# Nanobody mutations against a DUF5615 domain-containing protein

Target sequence: MRQKIRFCADEHVAKAVVRGLRQRGVDVLTVLEAGMLGAPDEEHVRRARNEGRVIFTQDDDFLRLHAAGVDHRGIVYAPQQTPVSDIIRGLMLIHQVLDAEEMYGQIEFL

Starting nanobody, numbered sequentially along the chain: QVQLQESGGGLVQAGGSLRLSCAASGSVSGFRLIGWYRQAPGKQREFVAISNSVRSHYAGSVKGRFTISRDNAKNTVYLQMNSLEPEDTAVYYCNVQVRRGDYWGQGTQVTVSA

Structure prediction before any mutation:
């Protein structure tokens, strides 16, 4: 059975995004809830990988970590100026269309 | 399997232009995401540009000067680099993602002299 995508959102992701996804039945864990505030980006990627979560971020540093060969279960990137409604719509589409296995090692751009 | 080969790098004077090409061969089923990254000596590889079928995003240092594009008929990705500066000197790597695949080229050197 294909597994649904579960997300991890960094501390800079708007609360409205997290709330909107959860209201639509999507599993999202925040850095705050994981007790990871202040941790380096590399630690966030490692934790998300170990928990089988796809990272949602608006931070270009995650693109650099991908380029450097850091292993991950998927990264969804949106530019800083992307409206909350567009982020929710894009993440919901990814969640509906792709499974967790299909996101492994991949970048999606909203 | 997808194999990527960059070309078009070289030596250019500041203010000049280069167009990098990245030809994909093998079992190419279409690009979900295309990208260019670069690495200067002694520095970490940095993001330059990514693009999907809808829009493109650029690092701030190259926005307005560089343009990422593709030619689907040739399975080729491009980076047009205008108004080059010495700080653009680096090895440039193309990256493509297909369904269930992430592929990188071996890199092409770009050197911008004052």
């Amino acid at each position: 059975m294909r597994q649904k995508i579960r997300f991890c959102a960094d501390e800079h992701v708007a609360k409205a995004v997290v709330r909107g996804l959860r209201q639509r039945g999507v599993d999202v864990l925040t850095v705050l809830e994981a007790g990871m505030l202040g941790a380096p980006d590399e630690e966030h990627v490692r934790r998300a990988r170990n928990e089988g979560r796809v990272i949602f971020t608006q931070d270009d540093d995650f693109l650099r970590l991908h380029a450097a060969g850091v292993d991950h279960r998927g990264i969804v990137y949106a530019p800083q100026q992307t409206p909350v409604s567009d982020i929710i719509r894009g993440l919901m589409l990814i969640h509906q269309v792709l499974d967790a296995e299909e996101m492994y090692g991949q970048i999606e751009f909203l | 399997q997808v194999q990527l080969q960059e070309s078009g790098g070289g030596l250019v004077q500041a203010g000049g232009s280069l167009r990098l090409s990245c030809a994909a061969s093998g079992s190419v089923s279409g690009f979900r995401l295309i990208g260019w990254y670069r690495q200067a000596p002694g520095k970490q590889r940095e993001f330059v540009a990514i693009s999907n079928s809808v829009r493109s995003h650029y690092a701030g240092s190259v926005k307005g000067r560089f343009t990422i594009s593709r030619d689907n008929a040739k399975n080729t990705v491009y980076l047009q680099m205008n108004s080059l500066e010495p700080e653009d000197t680096a090895v440039y790597y193309c990256n493509v993602q297909v369904r269930r695949g992430d592929y990188w080229g071996q890199g092409t050197q770009v050197t911008v002299s004052a």

All structures and binding outcomes here are computational estimates, and none has been measured.

## Design 1: I50->S, N52->D, Q97->N

Q: How does the binder fare with I50->S and N52->D in CDR2, plus Q97->N in CDR3?

A: The calculation strongly disfavors it. In the starting incumbent, binder I50 rests against target L63 and F109, while binder N52 and Q97 hydrogen-bond to the target backbone at F109 and I107, respectively. The mutant has no reliable pose. Serine may give up useful hydrophobic packing, but the three effects cannot be separated.

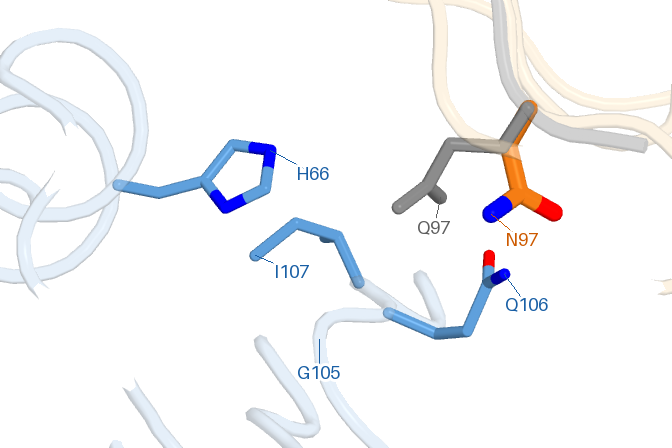
Q97->N overlaid on the incumbent's pose, with the old side chain gray, the new one orange, and target H66, G105, Q106 and I107 blue. These views use one predicted model apiece and draw its polar contacts as dashes; the description keeps to bonds found in a majority of the models.

## Design 2: R32->H, H57->V, N95->H

Q: What follows from R32->H, H57->V and N95->H, one in each CDR?

A: They are predicted to be very damaging. Binder R32 forms a salt bridge with target E108, binder H57 hydrogen-bonds to target Y77 and lies against Y77 and F109, and binder N95 grazes target H66. The new contacts are uncertain, though valine has neither histidine's ring nor its polar atoms.

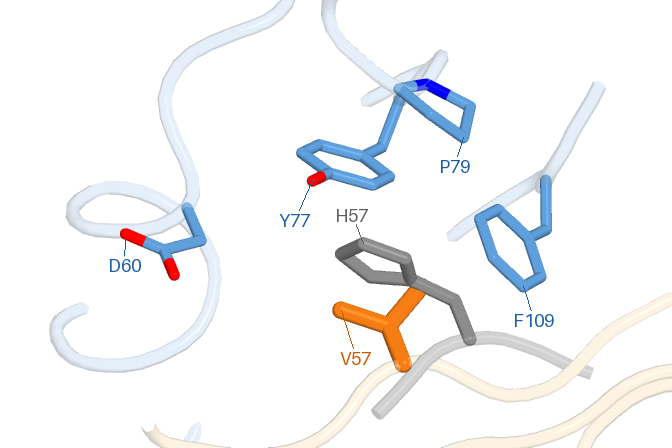
H57->V with target D60, Y77, P79 and F109.

## Design 3: R32->K, Q97->G, G101->R

Q: What about R32->K in CDR1, with Q97->G and G101->R in CDR3?

A: This set is disfavored, and the model cannot place it confidently. Lysine keeps the charge facing target E108, but glycine removes the side chain lying against target Q106 and I107. Binder G101 hydrogen-bonds to target Q106 through its backbone, so relocating the loop's glycine might alter its shape.

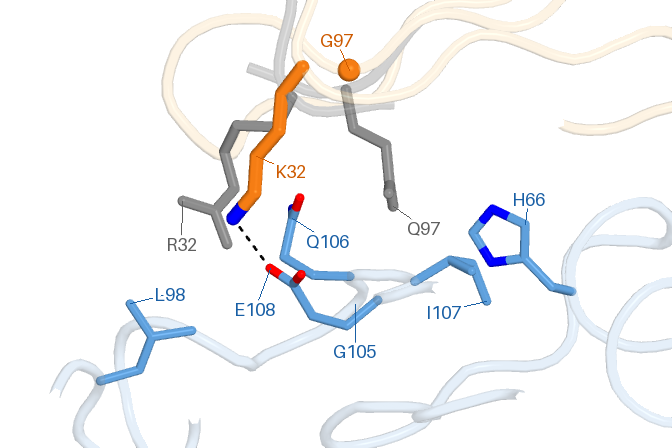
Q97->G and R32->K near target Q106, I107 and E108.

## Design 4: N52->Q, R55->N, D102->H

Q: How do N52->Q and R55->N in CDR2 combine with D102->H in CDR3?

A: The predicted damage is large. Binder N52 and R55 hydrogen-bond to the backbone of target F109 and L110, respectively, while binder D102 makes only glancing contacts. No dependable pose emerges. Changing side-chain lengths could put those bonds out of register.

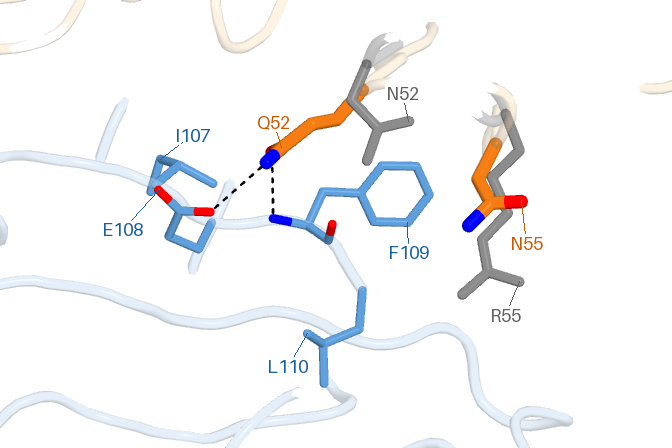
N52->Q and R55->N with target I107, E108, F109 and L110.

## Design 5: R32->Q

Q: What does R32->Q do on its own?

A: It is heavily disfavored by the calculation, which finds no convincing pose. Neutral glutamine cannot reproduce the salt bridge to target E108, suggesting that this CDR1 charge pair matters in the starting design.

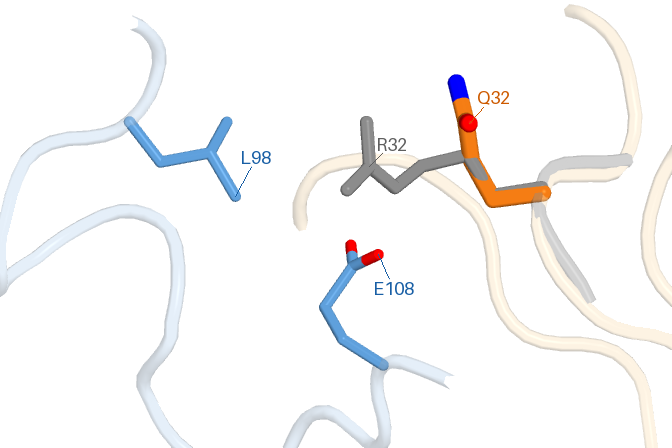
R32->Q overlaid on the incumbent's pose, with target L98 and E108.

## Design 6: Q97->S

Q: How does CDR3 respond to Q97->S?

A: The mutation is predicted to be tolerated, with no clear gain, so the incumbent stays. Glutamine's packing against target Q106 and I107 and its bond to the I107 backbone give way to a light touch on Q106. Binder H57 gains contact with target P79. The glutamine's contacts therefore appear dispensable.

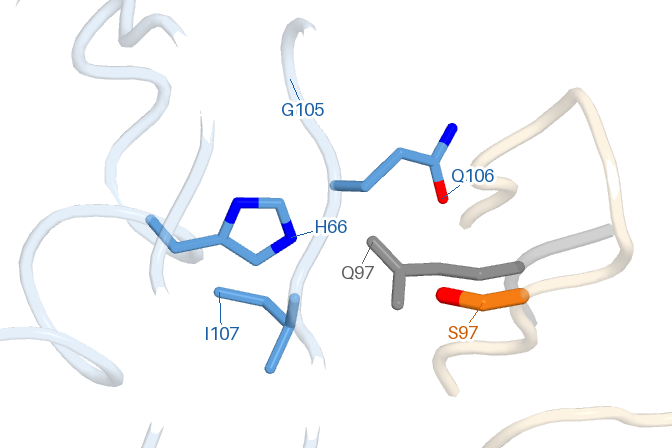
Q97->S with target H66, G105, Q106 and I107.

## Design 7: R55->W

Q: What happens with R55->W in CDR2?

A: The calculation sharply disfavors it. Arginine lies along target F109 and reaches the backbone of target L110, whereas the mutant's placement is unresolved. A broad, rigid indole may fit poorly where a slender, flexible chain does both jobs.

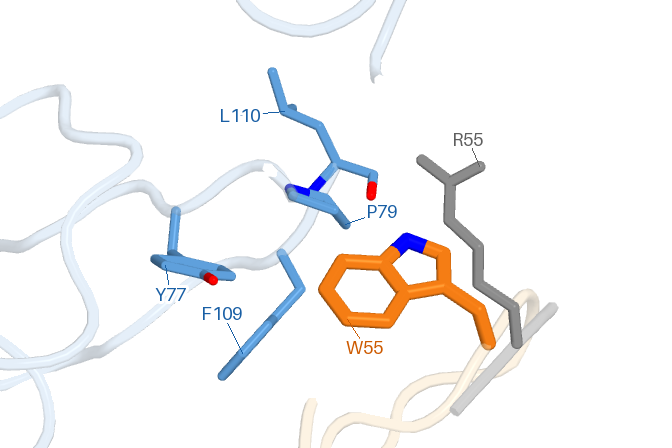
R55->W with target Y77, P79, F109 and L110.

## Design 8: S56->F, H57->F, R99->I

Q: How do the hydrophobic mutations S56->F, H57->F and R99->I fare?

A: Together they are predicted to be damaging, and their pose is uncertain. Binder S56 only brushes target F109. Phenylalanine at binder position 57 keeps a ring but cannot hydrogen-bond to target Y77, and isoleucine cannot replace binder R99's salt bridge to target E102. Any of the three may contribute.

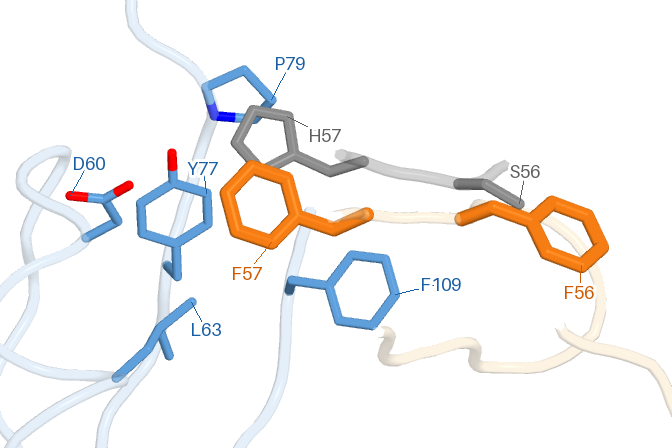
H57->F and S56->F near target Y77, P79 and F109.

## Design 9: N52->Y

Q: What is the effect of N52->Y alone?

A: It is strongly disfavored. The compact CDR2 asparagine hydrogen-bonds to the backbone of target F109. Tyrosine is probably too long to preserve that geometry, although there is no trustworthy pose to confirm this.

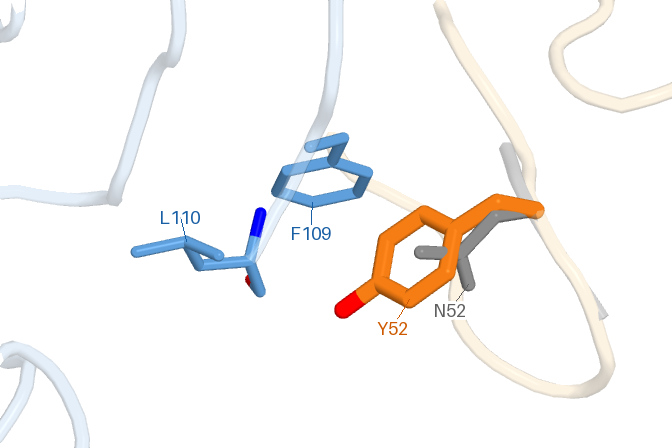
N52->Y overlaid on the incumbent's pose, with target F109 and L110.

## Design 10: V98->Y

Q: What comes of V98->Y in CDR3?

A: The calculation favors it, and it becomes the incumbent. Valine skims target Q106, and tyrosine has no consistent target contact. Elsewhere, binder R32 gains a bond to the target I107 backbone, and binder Y37 and H57 gain packing with target L63 and P79, respectively. Binder R99 loses its salt bridge to target E102, and binder G101 its bond to target Q106. The benefit seems indirect, perhaps arising from loop shape.

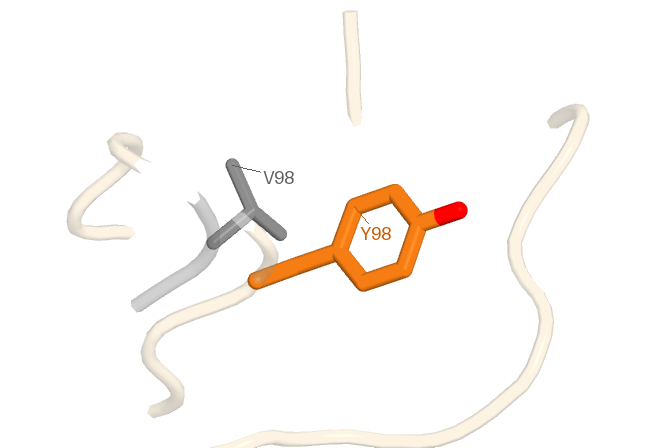
V98->Y, with no target residue near enough to draw.

## Design 11: R55->K, R100->L, G101->K

Q: With binder Y98 carried forward, what do R55->K, R100->L and G101->K do?

A: They are predicted to be highly damaging. Binder K55 still lies against target F109 and L110 and adds a bond to the L110 backbone. Binder L100 retains arginine's contacts with target E102 and Q106, and position 101 still grazes target Q106. Binder R32 loses its bond to target I107, but these modest changes hardly explain so large a drop.

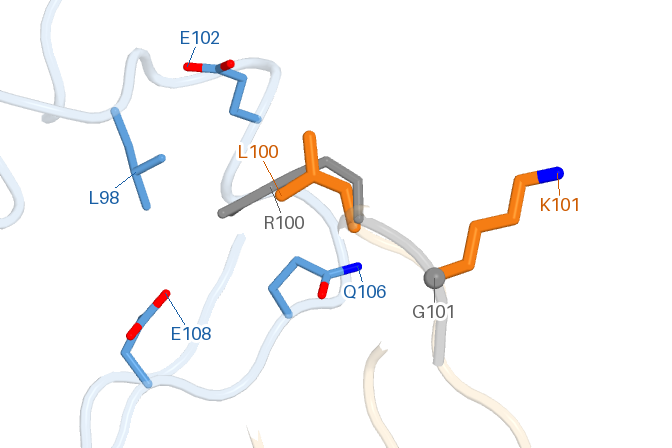
R100->L and G101->K with target L98, E102, Q106 and E108.

## Design 12: S56->N, R99->H, G101->I

Q: How does S56->N in CDR2 fare alongside R99->H and G101->I in CDR3?

A: The combination is heavily disfavored. All three positions make little or no target contact before or after. Binder R100 gains packing against target Q106, while binder R32 loses hydrogen bonds to target Q106 and I107, so the cost may be indirect.

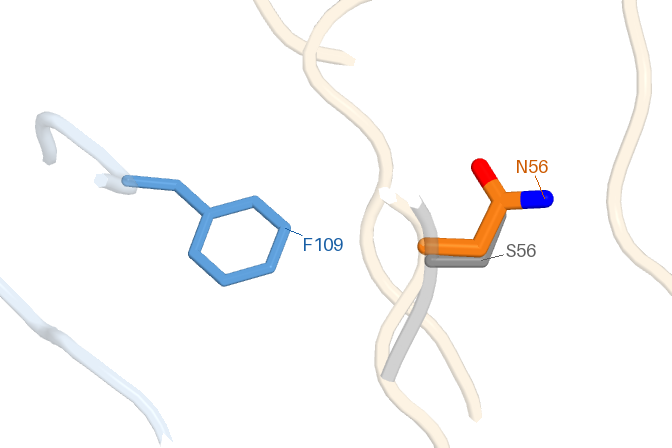
S56->N beside target F109.

## Design 13: L33->G, S51->E, D102->K

Q: What results from L33->G, S51->E and D102->K, spread across the CDRs?

A: Severe damage is predicted, with no settled pose. Glycine removes binder L33's hydrophobic contact with target I107 and F109, and glutamate puts a charge where binder S51 brushes that same phenylalanine. Lysine reverses the charge of binder D102, which in this incumbent hydrogen-bonds to target H66. Each is a plausible cost.

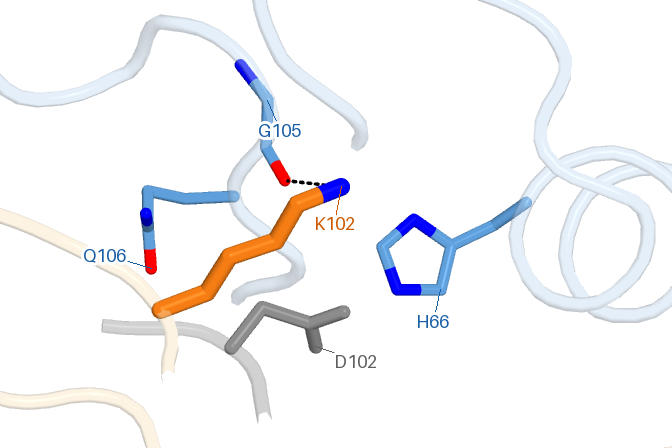
D102->K with target H66, G105 and Q106.

## Design 14: R99->K

Q: How does the calculation treat R99->K?

A: It is tolerated, coming out about level, and is not carried forward. Both CDR3 residues are positive and only skim target Q106, which fits the lack of change.

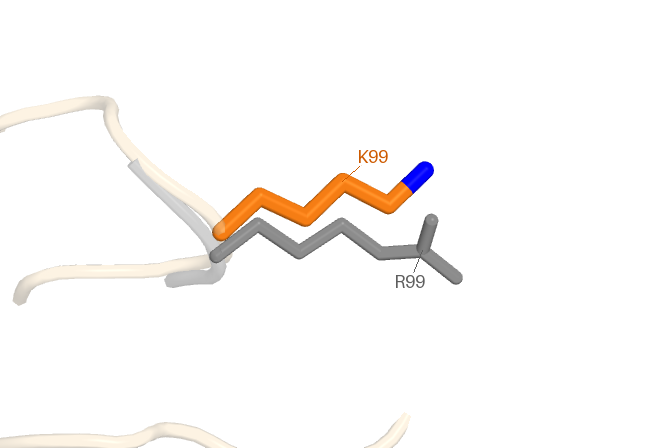
R99->K, with no target residue within drawing distance.

## Design 15: R32->Q, L33->V, Q97->S

Q: What happens when R32->Q, L33->V and Q97->S come together?

A: The set is predicted to be advantageous and becomes the incumbent. Binder Q32 merely grazes target E108, giving up arginine's salt bridge and hydrogen bonds. Binder S97 keeps only faint contact with target Q106 and I107, and binder R100 loses its backbone bond to target Q106. Binder V33 retains leucine's packing against target I107 and F109 and adds E108.

In the starting design, R32->Q alone is strongly disfavored and Q97->S is neutral, so context matters. Binder V33, S97 or the inherited Y98 may make the arginine unnecessary, but no design isolates the cause.

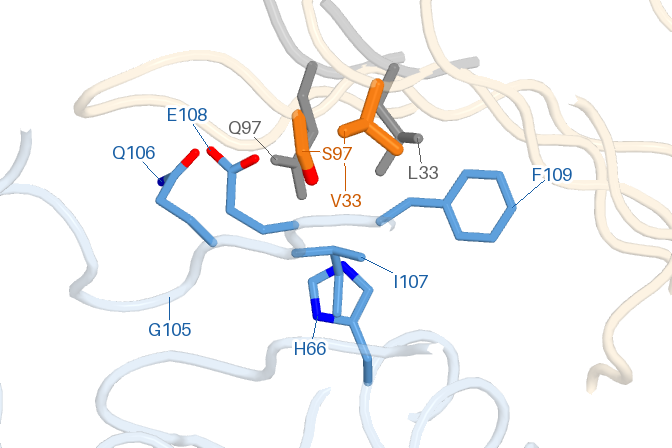
L33->V and Q97->S near target Q106, I107, E108 and F109.

## Design 16: H57->Y, S97->V, Y98->Q

Q: How does this incumbent respond to H57->Y, S97->V and Y98->Q?

A: The calculation strongly disfavors the change and offers no reliable pose. Binder H57 sits among target Y77, P79 and F109, where tyrosine may be too large. Binder S97 makes little contact. Binder Y98 bonds to target Q106 through its backbone, so replacing its side chain might act through loop shape.

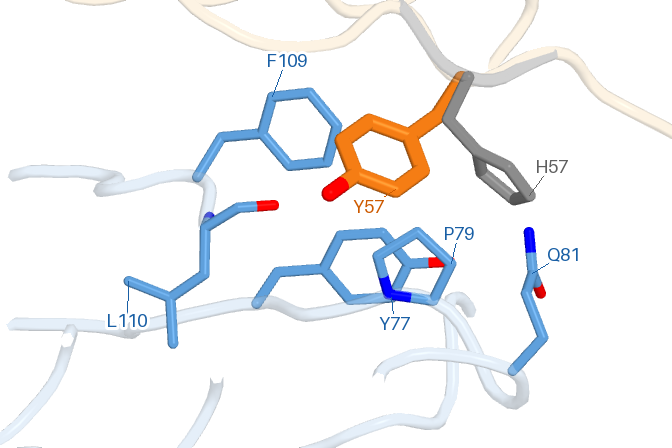
H57->Y overlaid on the incumbent's pose, near target Y77, P79 and F109.

## R32->Q, L33->V, Q97->S and V98->Y together

Design 15 is the overall best, and the calculation favors it far above the start. Its predicted interface carries moderate confidence.

Final sequence: QVQLQESGGGLVQAGGSLRLSCAASGSVSGFQVIGWYRQAPGKQREFVAISNSVRSHYAGSVKGRFTISRDNAKNTVYLQMNSLEPEDTAVYYCNVSYRRGDYWGQGTQVTVSA

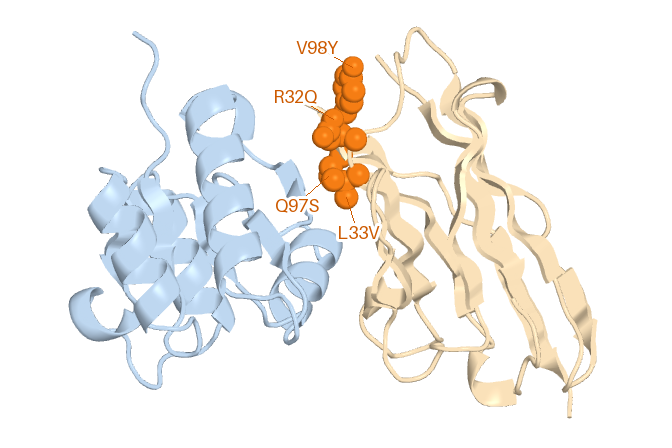
The final complex, with the target pale blue, the binder pale orange and side chains that differ from the start as orange spheres.

## What this target wants from a binder

The predictions favor hydrophobic cover for target L63, I107 and F109, supplied by binder V33 and I50. The binder's framework aromatics Y37, F47 and W104 add packing along the target helix bearing L63 and A67.

Around target F109, they favor keeping the binder's CDR2 chemistry: a short amide at 52 to bond with the target backbone, a long flexible chain at 55, and histidine at 57 to bond with target Y77. Large aromatics at 52 or 55 are strongly disfavored even singly, whereas the evidence for 50 and 57 comes only from combined mutations.

In CDR3, the favored binder has tyrosine at 98 and accepts a small serine at 97. Binder R99 and R100 pair with target E102 and E101, respectively, and binder D102 hydrogen-bonds to target H66. Every combination replacing binder G101 or D102 is disfavored, so both are prudent to keep. Removing binder R32 from the otherwise unchanged start is best avoided, as glutamine there is favored only alongside V33, S97 and Y98.